Lecture notes: a two-helix minibinder against an RNA methyltransferase

On this target, one glutamate stood on a helix that also carried several arginines, so a binder had to satisfy an acid and its basic neighbours at once. The target was ribosomal RNA large subunit methyltransferase H from Candidatus Kaiserbacteria, from an enzyme family that methylates ribosomal RNA. Every structure and every binding effect in these notes was inferred by computation; none was observed in an experiment.

Target sequence: MQLHFMFGGGRFDADAAALGSDYEKRLARTEKVTIQLITSKEKDAVRRRDDESAKMLKAISDDDFVIVFDERGMRYTSEKFAQILSRAEANSMRVICIVGGAYGINDAVRSRANVLIAFGDMIFPHDLARIMVLEQAYRARSIASGSKYHHAG

Starting binder, 67 residues: EELSFEEIAEFMDKFFKKFFKKIQDFFSSNGGSEEDEEYLEKFGEIMKEYLSDFKEFYKNNPPDDDN

A model of the two together, with the target as the first chain:
């Protein structure tokens, strides 16, 4: 499966970078994984959000399956998320997982989303959300592998 | 090489604690409000729940069957 992560904002925090790199390596064992940091030189909150959102939209193809992680989304179980990813894989779709930067994403990105997911009923810091998305993707892959009724022994 | 379930849980716990402290320090620097304290309490609860769910998942779905 092709997994592409679009993270709004700059570089990972130092501690997050180590954990993010570890999950990227884990995912890359079975998936084609890329991480793209979407940055903006705009200093105004609204302009930065809109510039980052525009850059994300420009990088998305019509055939991409877009999952946006946003506080306005629905809560999904890890099992349901795994099902969403497996359906995209069965259709040979590139999956794009989007996490906004410090000021989020705009409505154009939300409208492009095939699925909008929230981690809970609160807004999370973007650096934390990045790690949670990577972990959930890895967990979803583990669930898909665990669906095999093949003996380990 | 994959990190063990325990190693991942330790990394996540350390990361959550560091991030919690960063938020707490930020709120303290800005005078701390009742809303800020409420946010921290909810943040802590959600992170504890996430970590508990993470540990339970990998206890019930050990990676050695996947590797």
């Amino acid at each position: 499966m092709q997994l592409h992560f679009m993270f709004g904002g700059g570089r990972f925090d130092a501690d997050a970078a180590a954990l993010g790199s570890d999950y990227e390596k884990r995912l890359a064992r079975t998936e084609k994984v890329t991480i793209q940091l979407i940055t903006s030189k705009e200093k105004d909150a609204v302009r930065r959000r809109d510039d980052e959102s525009a850059k994300m939209l420009k990088a998305i193809s019509d055939d991409d399956f877009v999952i946006v992680f946003d506080e306005r989304g629905m809560r999904y179980t890890s099992e349901k998320f795994a099902q969403i990813l497996s359906r995209a894989e069965a259709n040979s779709m590139r999956v794009i997982c989007i996490v906004g930067g410090a000021y989020g994403i705009n409505d154009a990105v939300r409208s492009r989303a095939n699925v909008l997911i929230a981690f809970g009923d609160m807004i999370f810091p973007h650096d934390l959300a990045r790690i949670m998305v990577l972990e959930q993707a890895y967990r979803a892959r583990s669930i898909a592998s665990g669906s095999k009724y093949h003996h380990a022994g | 090489e994959e990190l063990s379930f325990e190693e991942i849980a330790e990394f996540m716990d350390k990361f959550f604690k560091k991030f919690f402290k960063k938020i707490q320090d930020f709120f303290s620097s800005n005078g701390g409000s009742e809303e800020d304290e409420e946010y921290l309490e909810k943040f802590g609860e959600i992170m504890k729940e996430y970590l508990s769910d993470f540990k339970e998942f990998y206890k019930n779905n050990p990676p050695d069957d996947d590797n």

The glutamate was the target's Glu135, with Arg139 and Arg141 further along. The binder's helix 1 laid Phe11, Phe15, Phe16 and Phe19 over a largely greasy patch that included the target's Leu19, Leu128 and Ile131. Its helix 2 set Tyr39, Phe43, Ile46 and Met47 around the target's Met122, Phe124 and Leu128, while binder Tyr50 hydrogen-bonded to Glu135. Charged pairs framed the site: binder Lys18 with target Asp15, binder Glu2 with target Arg26 and Arg29, and binder Asp53 with target Arg139. In each step below, changes were made to the best design so far, called the parent.

Step 1. The changes were p.Phe15Leu and p.Phe16Met, both on helix 1. Phe15 had touched the target's Ala16, Leu128 and Ile131, and Phe16 had touched Leu128. Versus the parent, the double variant was probably much the weaker binder, and the parent was kept. The model settled on no reliable docked arrangement, so no new contacts could be read. Both changes removed an aromatic ring, but this step could not say which mattered.

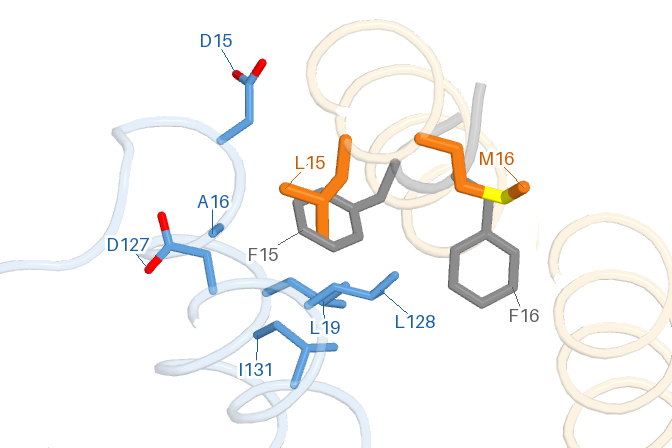
Binder changes p.Phe15Leu and p.Phe16Met near target Asp15, Ala16, Leu19, Asp127, Leu128 and Ile131, with the old side chains gray, the new ones orange and the target's residues blue. Only one of the repeated predictions is pictured each time, with dashes for its possible hydrogen bonds; the description keeps to bonds found in a majority of the models.

Step 2. Three changes came together: p.Ser4Leu in the first loop, and p.Phe43Met and p.Met47Tyr on helix 2. Ser4 had hardly met the target's Arg26. Phe43 had covered Met122, Pro125 and Leu128, and Met47 had covered Phe124, Leu128 and Met132. With these changes, the overall complex was predicted to be far more loosely bound, and the parent stayed. Again the binder could not be placed with confidence. Losing the ring at 43 may have hurt, though the three effects were not separated.

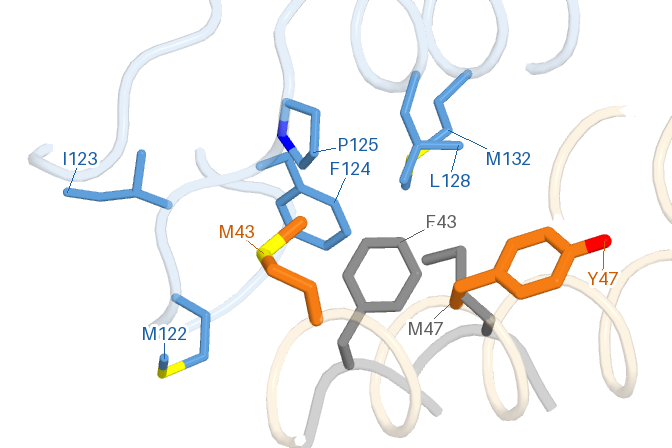
Binder changes p.Phe43Met and p.Met47Tyr near target Met122, Ile123, Phe124, Pro125, Leu128 and Met132.

Step 3. The changes were p.Met47Val and p.Tyr50Leu, on helix 2. Met47 had rested on the target's Phe124, Leu128 and Met132; Tyr50 had touched Met132 and hydrogen-bonded to Glu135. The pair vs. the parent: predicted far weaker, so the parent was retained. No trustworthy pose emerged. Leucine cannot make the hydrogen bond that tyrosine gave Glu135, which may be part of the reason.

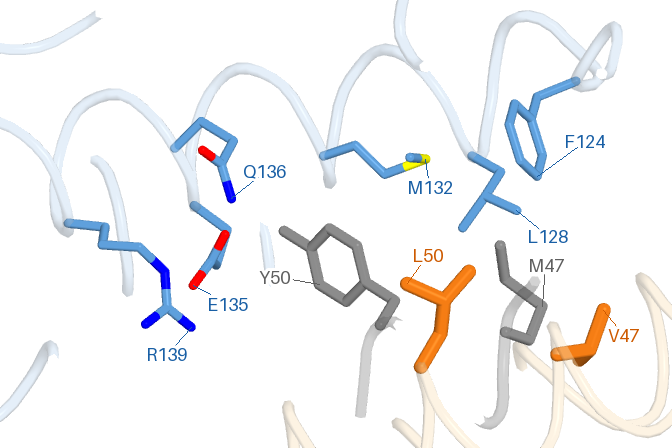
Binder changes p.Tyr50Leu and p.Met47Val near target Phe124, Leu128, Met132, Glu135, Gln136 and Arg139.

Step 4. The changes were p.Lys18Thr on helix 1 and p.Phe57Lys on helix 2. Lys18 had formed a salt bridge with the target's Asp15, and Phe57 had lain against Arg139 and Ile143. Here is what the pair was predicted to do to this binder: it lowered affinity by a large margin, and the parent stood. The docking was too uncertain to show contacts. The likely trouble was charge: a positive group was lost opposite an aspartate, and another was added beside an arginine.

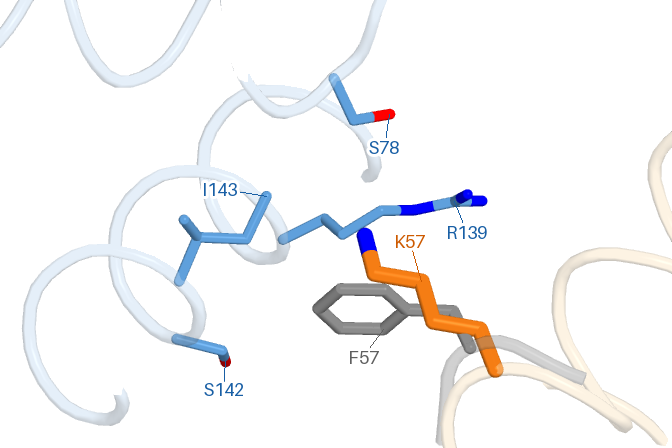
Binder change p.Phe57Lys, laid onto the earlier design's pose, near target Ser78, Arg139, Ser142 and Ile143.

Step 5. Helix 2 took p.Phe43Ala, p.Asp53Thr and p.Tyr58Leu. Phe43 had covered the target's Met122, Pro125 and Leu128; Asp53 had paired with Arg139; Tyr58 had touched Tyr138 and Arg139. The triple variant was predicted to bind far more weakly than the parent, which was kept. The model offered no dependable pose. The changes removed two aromatic rings and a negative charge facing an arginine, a plausible but unseparated set of losses.

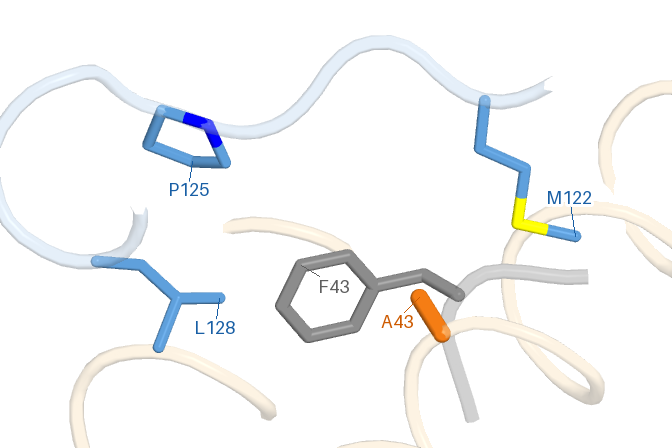
Binder change p.Phe43Ala near target Met122, Pro125 and Leu128.

Step 6. The changes were p.Glu2Tyr in the first loop, p.Met12Phe on helix 1 and p.Lys42Gln on helix 2. Glu2 had made salt bridges with the target's Arg26 and Arg29, Met12 had touched Glu135, and Lys42 had only grazed Met122. Assessed together, the changes gave a binder predicted to outperform the parent, and it became the new parent. Tyr2 now lay on Lys25, Arg26 and Arg29, Phe12 reached Ile131 and Met132 as well as Glu135, and Gln42 met Met122. Binder Phe15 lost Ile131. The larger aromatic surface at 2 and 12 may have outweighed the lost salt bridges.

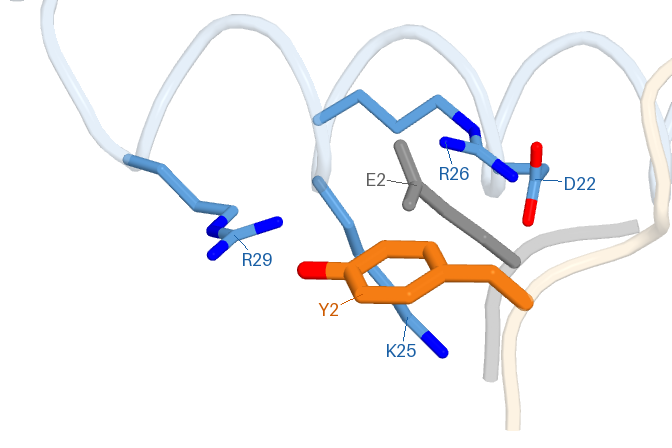
Binder change p.Glu2Tyr, with the old binder laid onto the new pose, near target Asp22, Lys25, Arg26 and Arg29.

Step 7. The changes were p.Tyr50Glu on helix 2 and p.Asp66Glu in the tail. Tyr50 had touched the target's Met132 and hydrogen-bonded to Glu135, whereas Asp66 had no lasting contact. Versus the parent, this variant was probably much the weaker binder, and the step 6 design remained. No pose could be trusted. The likely cause was glutamate at 50, which would set one negative charge near another, the target's Glu135.

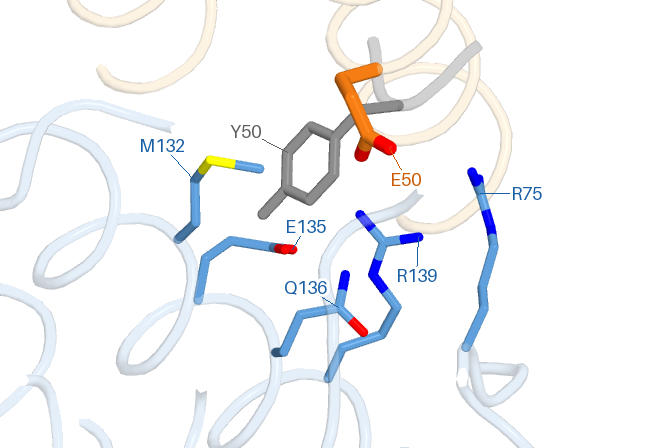
Binder change p.Tyr50Glu near target Arg75, Met132, Glu135, Gln136 and Arg139.

Step 8. The changes were p.Phe15Leu on helix 1 and p.Pro63Leu in the tail. In this parent, Phe15 touched the target's Asp15 and Ala16, and Pro63 came only marginally near Tyr138. With both changes, the overall complex was predicted to be more tightly bound, and the variant became the parent. Leu15 kept the same two neighbours, and Leu63 covered Arg26 and Tyr138. Binder Phe11 gained Ala18, Phe12 exchanged Met132 for Tyr23, and the backbone of Asp64 hydrogen-bonded to Arg26. Leucine's greasy surface at 63 may have helped anchor the tail.

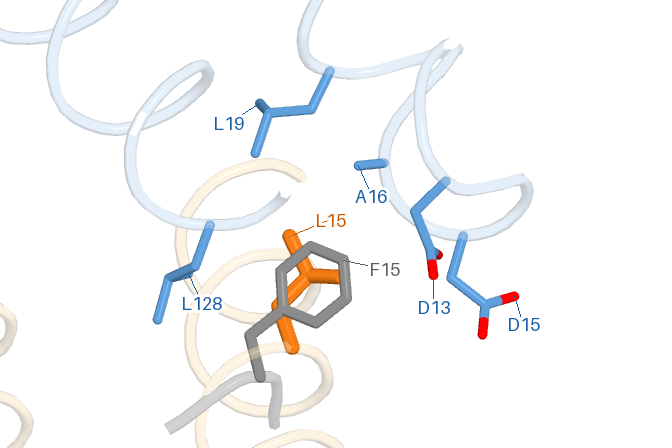
Binder change p.Phe15Leu near target Asp13, Asp15, Ala16, Leu19 and Leu128.

Step 9. The changes were p.Phe12Trp on helix 1, p.Phe57Ala on helix 2 and p.Asn61Ser in the tail. Phe12 had touched the target's Leu19, Tyr23, Ile131 and Glu135, Phe57 had touched Arg139 and Ile143, and Asn61 had hardly reached His150. The trio vs. the parent: predicted weaker, so the step 8 design stayed. Trp12 kept its neighbours, added Met132 and hydrogen-bonded to Tyr23. Ser61 hydrogen-bonded to the backbone of Lys148 and Tyr149, but Ala57 met only Tyr149. The small alanine probably gave up useful surface, and binder Ile8, Phe43 and Met47 each lost a contact too.

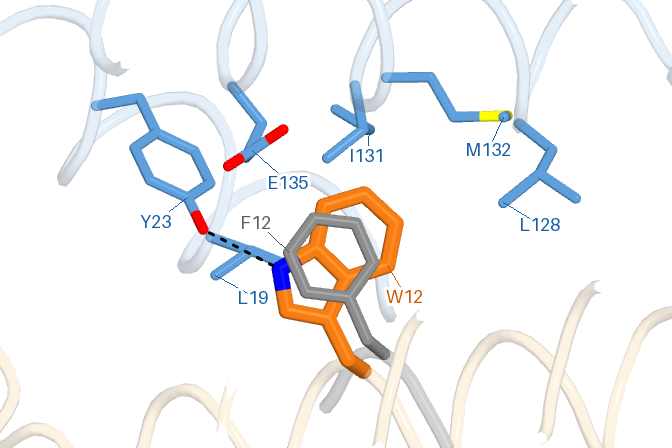
Binder change p.Phe12Trp near target Leu19, Tyr23, Leu128, Ile131, Met132 and Glu135.

Step 10. The changes were p.Ile8Tyr on helix 1, p.Phe54Asp on helix 2 and p.Asn61Tyr in the tail. Ile8 had touched the target's Leu19 and Tyr23, Phe54 had covered Glu135, and Asn61 had made little contact. Here is what the trio was predicted to do to this binder: it lowered affinity greatly, and the parent was unchanged. Tyr8 kept both neighbours and hydrogen-bonded to Tyr23, and Tyr61 reached Ser142 and Ile143. Asp54 paired with Arg139 but sat close to Glu135, where like charges probably repelled. Binder Phe12 also lost Tyr23 and Glu135.

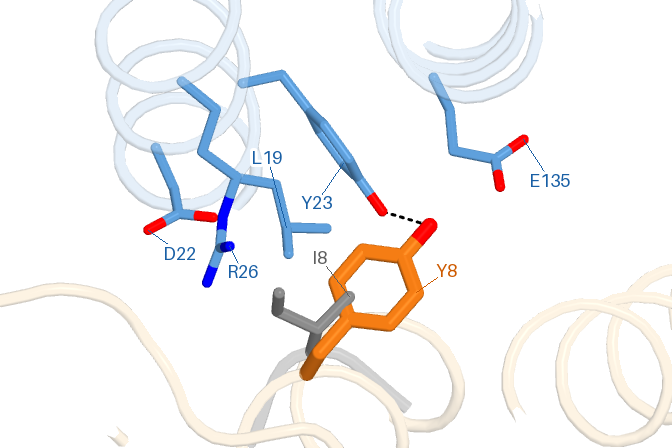
Binder change p.Ile8Tyr near target Leu19, Asp22, Tyr23, Arg26 and Glu135.

Step 11. The changes were p.Tyr2Met in the first loop, p.Ile23Tyr on helix 1 and p.Phe57Leu on helix 2. Tyr2 had covered the target's Lys25, Arg26 and Arg29, Ile23 had hardly met Pro125, and Phe57 had touched Arg139 and Ile143. The variant was predicted to bind far more weakly than the parent, which was retained. Met2 kept the arginines but not Lys25, the binder's new Tyr23 met Pro125, and Leu57 turned to Tyr149. Two aromatic rings had gone from beside basic residues, which may have contributed.

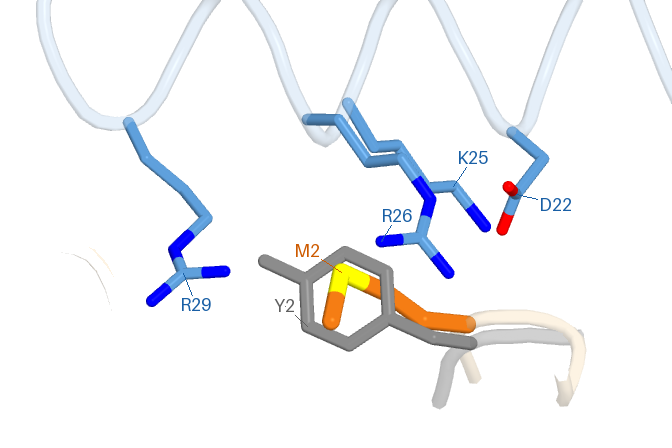
Binder change p.Tyr2Met near target Asp22, Lys25, Arg26 and Arg29.

Step 12. Three tail changes were made: p.Asn61Gln, p.Pro62Ile and p.Asp65Arg. Asn61 had only brushed the target's His150; the other two had no steady contact. Assessed together, the changes gave a binder predicted to perform about like the parent, which stayed in place. None of the new residues held a lasting contact, which fits the small effect. Elsewhere, binder Phe5 gained Tyr138, while Leu3, Phe12 and Leu63 each lost a neighbour.

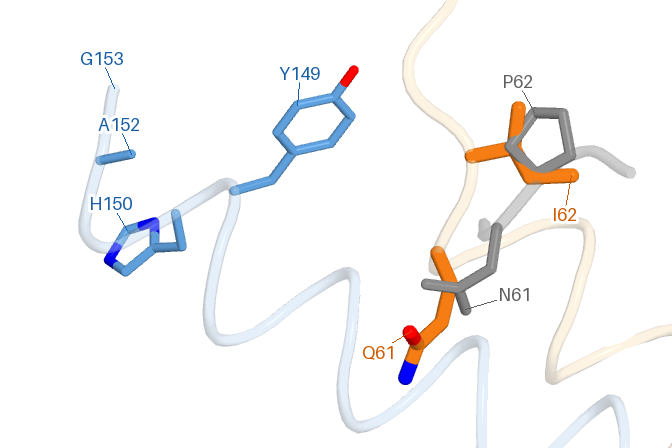
Binder changes p.Pro62Ile and p.Asn61Gln near target Tyr149, His150, Ala152 and Gly153.

Step 13. The changes were p.Leu3Phe in the first loop, p.Phe12Lys on helix 1 and p.Asp65Arg in the tail. Leu3 had covered the target's Leu19 and Asp22, with backbone hydrogen bonds to Asp22 and Arg26. Phe12 had touched Leu19, Tyr23, Ile131 and Glu135, and Asp65 nothing steadily. Versus the parent, the variant was probably much the weaker binder, and the parent held. No firm pose was found. Lysine at 12 would put a charge against greasy Leu19 and Ile131, a likely cost, though Leu3 changed as well.

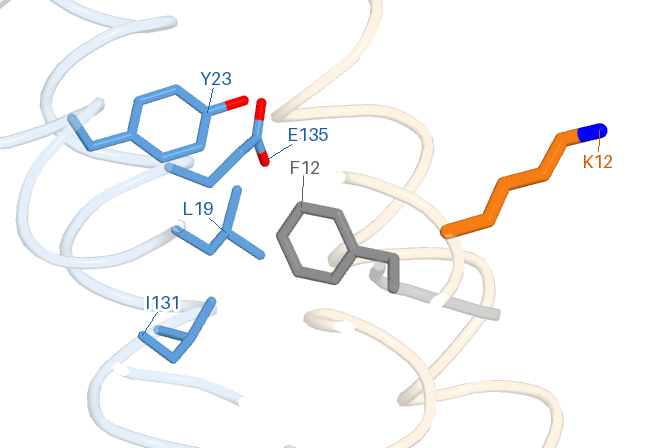
Binder change p.Phe12Lys, laid onto the earlier design's pose, near target Leu19, Tyr23, Ile131 and Glu135.

Step 14. The changes were p.Glu1Gly at the start, p.Phe54Leu on helix 2 and p.Asp64Glu in the tail. Glu1 had hydrogen-bonded through its backbone to the target's Lys25, and Phe54 had covered Glu135. Asp64 had paired with Arg29 and hydrogen-bonded to Arg26 and Tyr138. With these changes, the overall complex was predicted to be more tightly bound, and the variant became the parent. Gly1 and Leu54 kept their contacts. Glu64 gave up its hydrogen bonds but formed salt bridges with both Arg29 and Arg141, perhaps because its side chain is longer. Binder Leu15 gained Leu128, and Tyr50 hydrogen-bonded to the backbone of Met132.

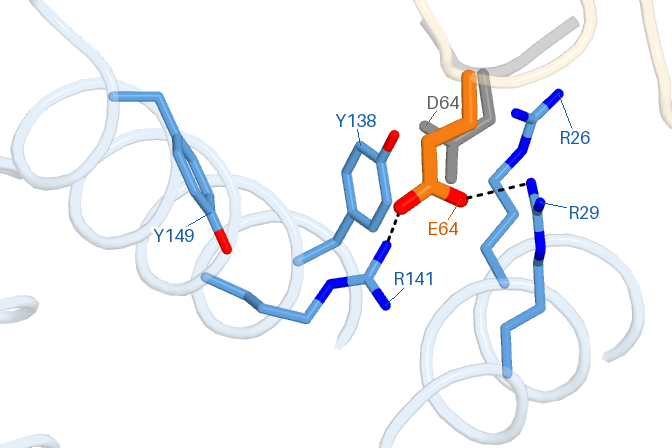
Binder change p.Asp64Glu near target Arg26, Arg29, Tyr138, Arg141 and Tyr149.

Step 15. The changes were p.Tyr2Phe in the first loop, p.Phe11Lys on helix 1 and p.Phe57Tyr on helix 2. Tyr2 had covered the target's Lys25, Arg26 and Arg29, Phe11 had touched Ala18 and Leu19, and Phe57 had touched Arg139, Ser142 and Ile143. The trio vs. the parent: predicted roughly equivalent, so the step 14 design stayed. All three new residues kept the old neighbours, and Tyr57 hydrogen-bonded to Ser142. Binder Glu64 lost Tyr138 and its salt bridge with Arg141, which may have offset that gain.

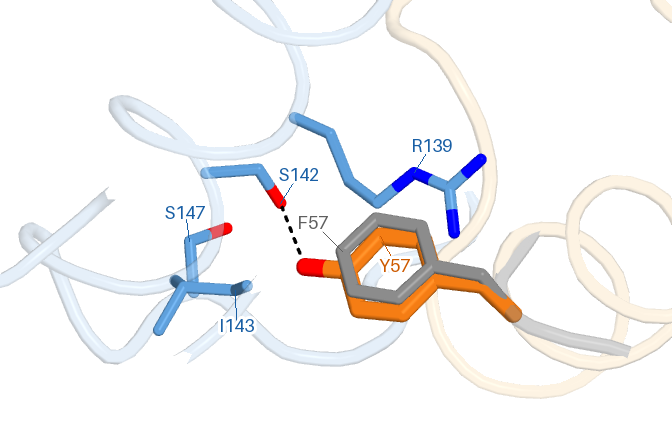
Binder change p.Phe57Tyr near target Arg139, Ser142, Ile143 and Ser147.

Step 16. The changes were p.Ile8Lys on helix 1, and p.Asp53Ser and p.Tyr58His on helix 2. Ile8 had touched the target's Leu19 and Tyr23, and Asp53 had barely approached Arg139. Tyr58 had hydrogen-bonded to Tyr23 and Glu135 and covered Glu135 and Tyr138. Here is what the trio was predicted to do to this binder: it lowered affinity, and the parent was kept. Lys8 paired with Asp22 but sat near the like-charged Arg26, and Ser53 hydrogen-bonded to Arg139. His58 held no steady contact, so the loss of tyrosine's contacts there probably counted.

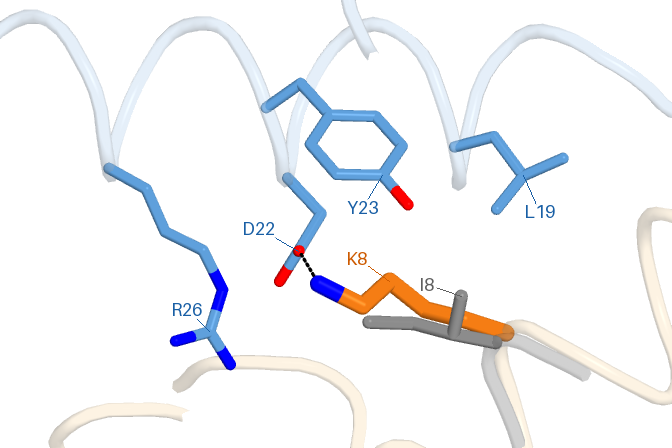
Binder change p.Ile8Lys near target Leu19, Asp22, Tyr23 and Arg26.

Step 17. The changes were p.Lys18His on helix 1, and p.Tyr39Ile and p.Ile46Trp on helix 2. Lys18 had paired with the target's Asp13 and Asp15. Tyr39 had covered Met122 and hydrogen-bonded to the backbone of Ile123, and Ile46 had touched Met122 and Phe124. The variant was predicted to bind more weakly than the parent, which remained. His18 only skimmed the two aspartates, Ile39 lost its contacts, and Trp46 exchanged Met122 for Met132. Isoleucine cannot replace tyrosine's hydrogen bond, one likely cost among several.

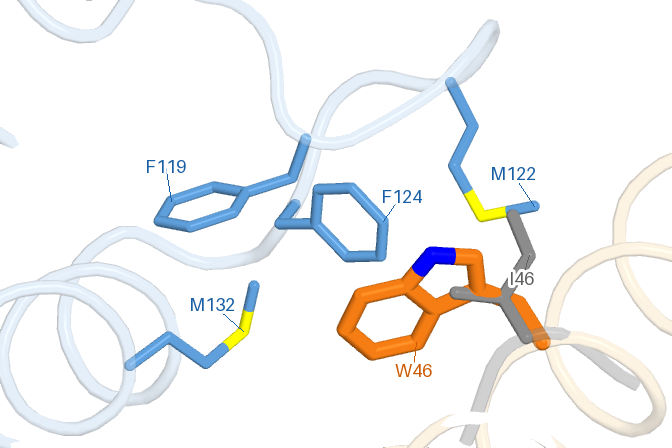
Binder change p.Ile46Trp near target Phe119, Met122, Phe124 and Met132.

Step 18. The changes were p.Leu3Asn in the first loop, p.Phe12Ser on helix 1 and p.Phe43Val on helix 2. Leu3 had covered the target's Leu19 and Asp22, Phe12 had touched Leu19, Tyr23, Ile131 and Glu135, and Phe43 had covered Met122, Phe124, Pro125 and Leu128. Assessed together, the changes gave a binder predicted to underperform the parent badly, and the parent stayed. No credible pose remained. All three replacements were smaller or more polar, so lost greasy surface is the likely reason.

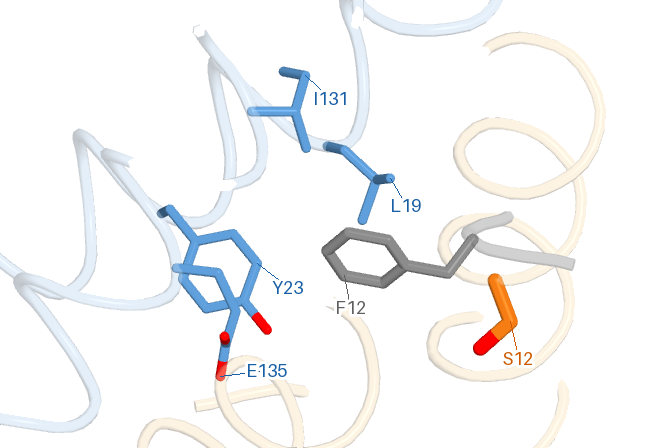
Binder change p.Phe12Ser, laid onto the earlier design's pose, near target Leu19, Tyr23, Ile131 and Glu135.

Step 19. The changes were p.Phe11Tyr on helix 1 and p.Phe57Tyr on helix 2. Phe11 had touched the target's Ala18 and Leu19, and Phe57 had touched Arg139, Ser142 and Ile143. Versus the parent, the variant was probably an equally good binder, so the parent was not replaced. Both tyrosines kept the old neighbours, and Tyr57 hydrogen-bonded to Ser142 and to the backbone of Ile143. Binder Tyr50 lost its bond to the backbone of Met132, and Glu64 its salt bridge with Arg141; gains and losses may have balanced.

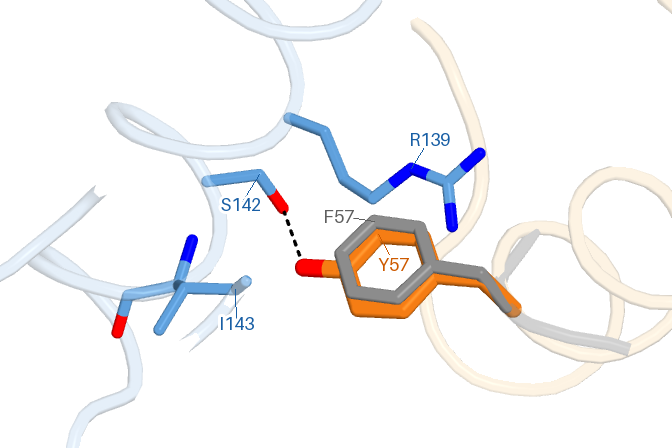
Binder change p.Phe57Tyr near target Arg139, Ser142 and Ile143.

The best design overall was the one from step 14, predicted to bind far more strongly than the start. It carried eight changes: p.Glu1Gly, p.Glu2Tyr, p.Met12Phe, p.Phe15Leu, p.Lys42Gln, p.Phe54Leu, p.Pro63Leu and p.Asp64Glu.

Final binder sequence: GYLSFEEIAEFFDKLFKKFFKKIQDFFSSNGGSEEDEEYLEQFGEIMKEYLSDLKEFYKNNPLEDDN

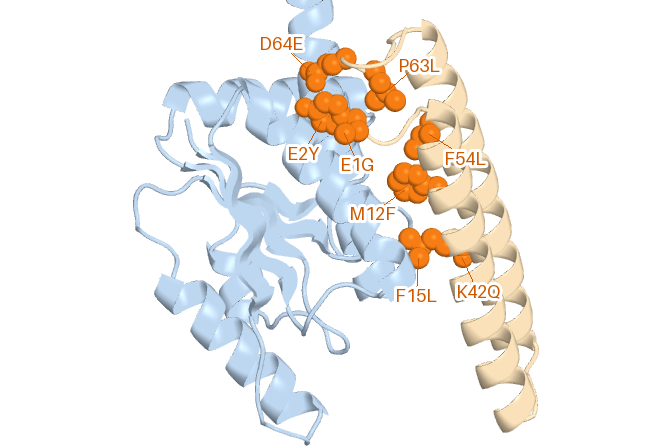
The whole final complex, with the target pale blue, the binder pale orange and the side chains that differ from the start shown as orange spheres.

What does this target want from a binder? The predictions favored a greasy, largely aromatic core. Binder position 12 did best as phenylalanine over the target's Leu19, Tyr23 and Ile131; sets with lysine or serine there fared very badly, and one with tryptophan fared worse than its parent. Phenylalanine at 43 was never replaced without a large predicted loss, though always in company. Position 15 accepted leucine in the improved background. Position 11 seemed tolerant, since tyrosine and even lysine came through in sets that held level.

Around Glu135, the predictions favored tyrosine at 50 and 58 and an uncharged side chain at 54; acids at 50 and 54 came with large predicted losses. Near the arginines, an aromatic ring suited position 2, with phenylalanine about as good as tyrosine in its set, and a glutamate suited 64. Position 57 favored phenylalanine or tyrosine over alanine, leucine or lysine. Lysine at 18 suited the target's Asp13 and Asp15. Tail positions 61, 62 and 65 seemed to matter little when changed together.

What to avoid, on these predictions, is like charge beside Glu135 or the arginines, and small or polar replacements in the core. Because changes were made in groups, the verdicts on single positions remain tentative.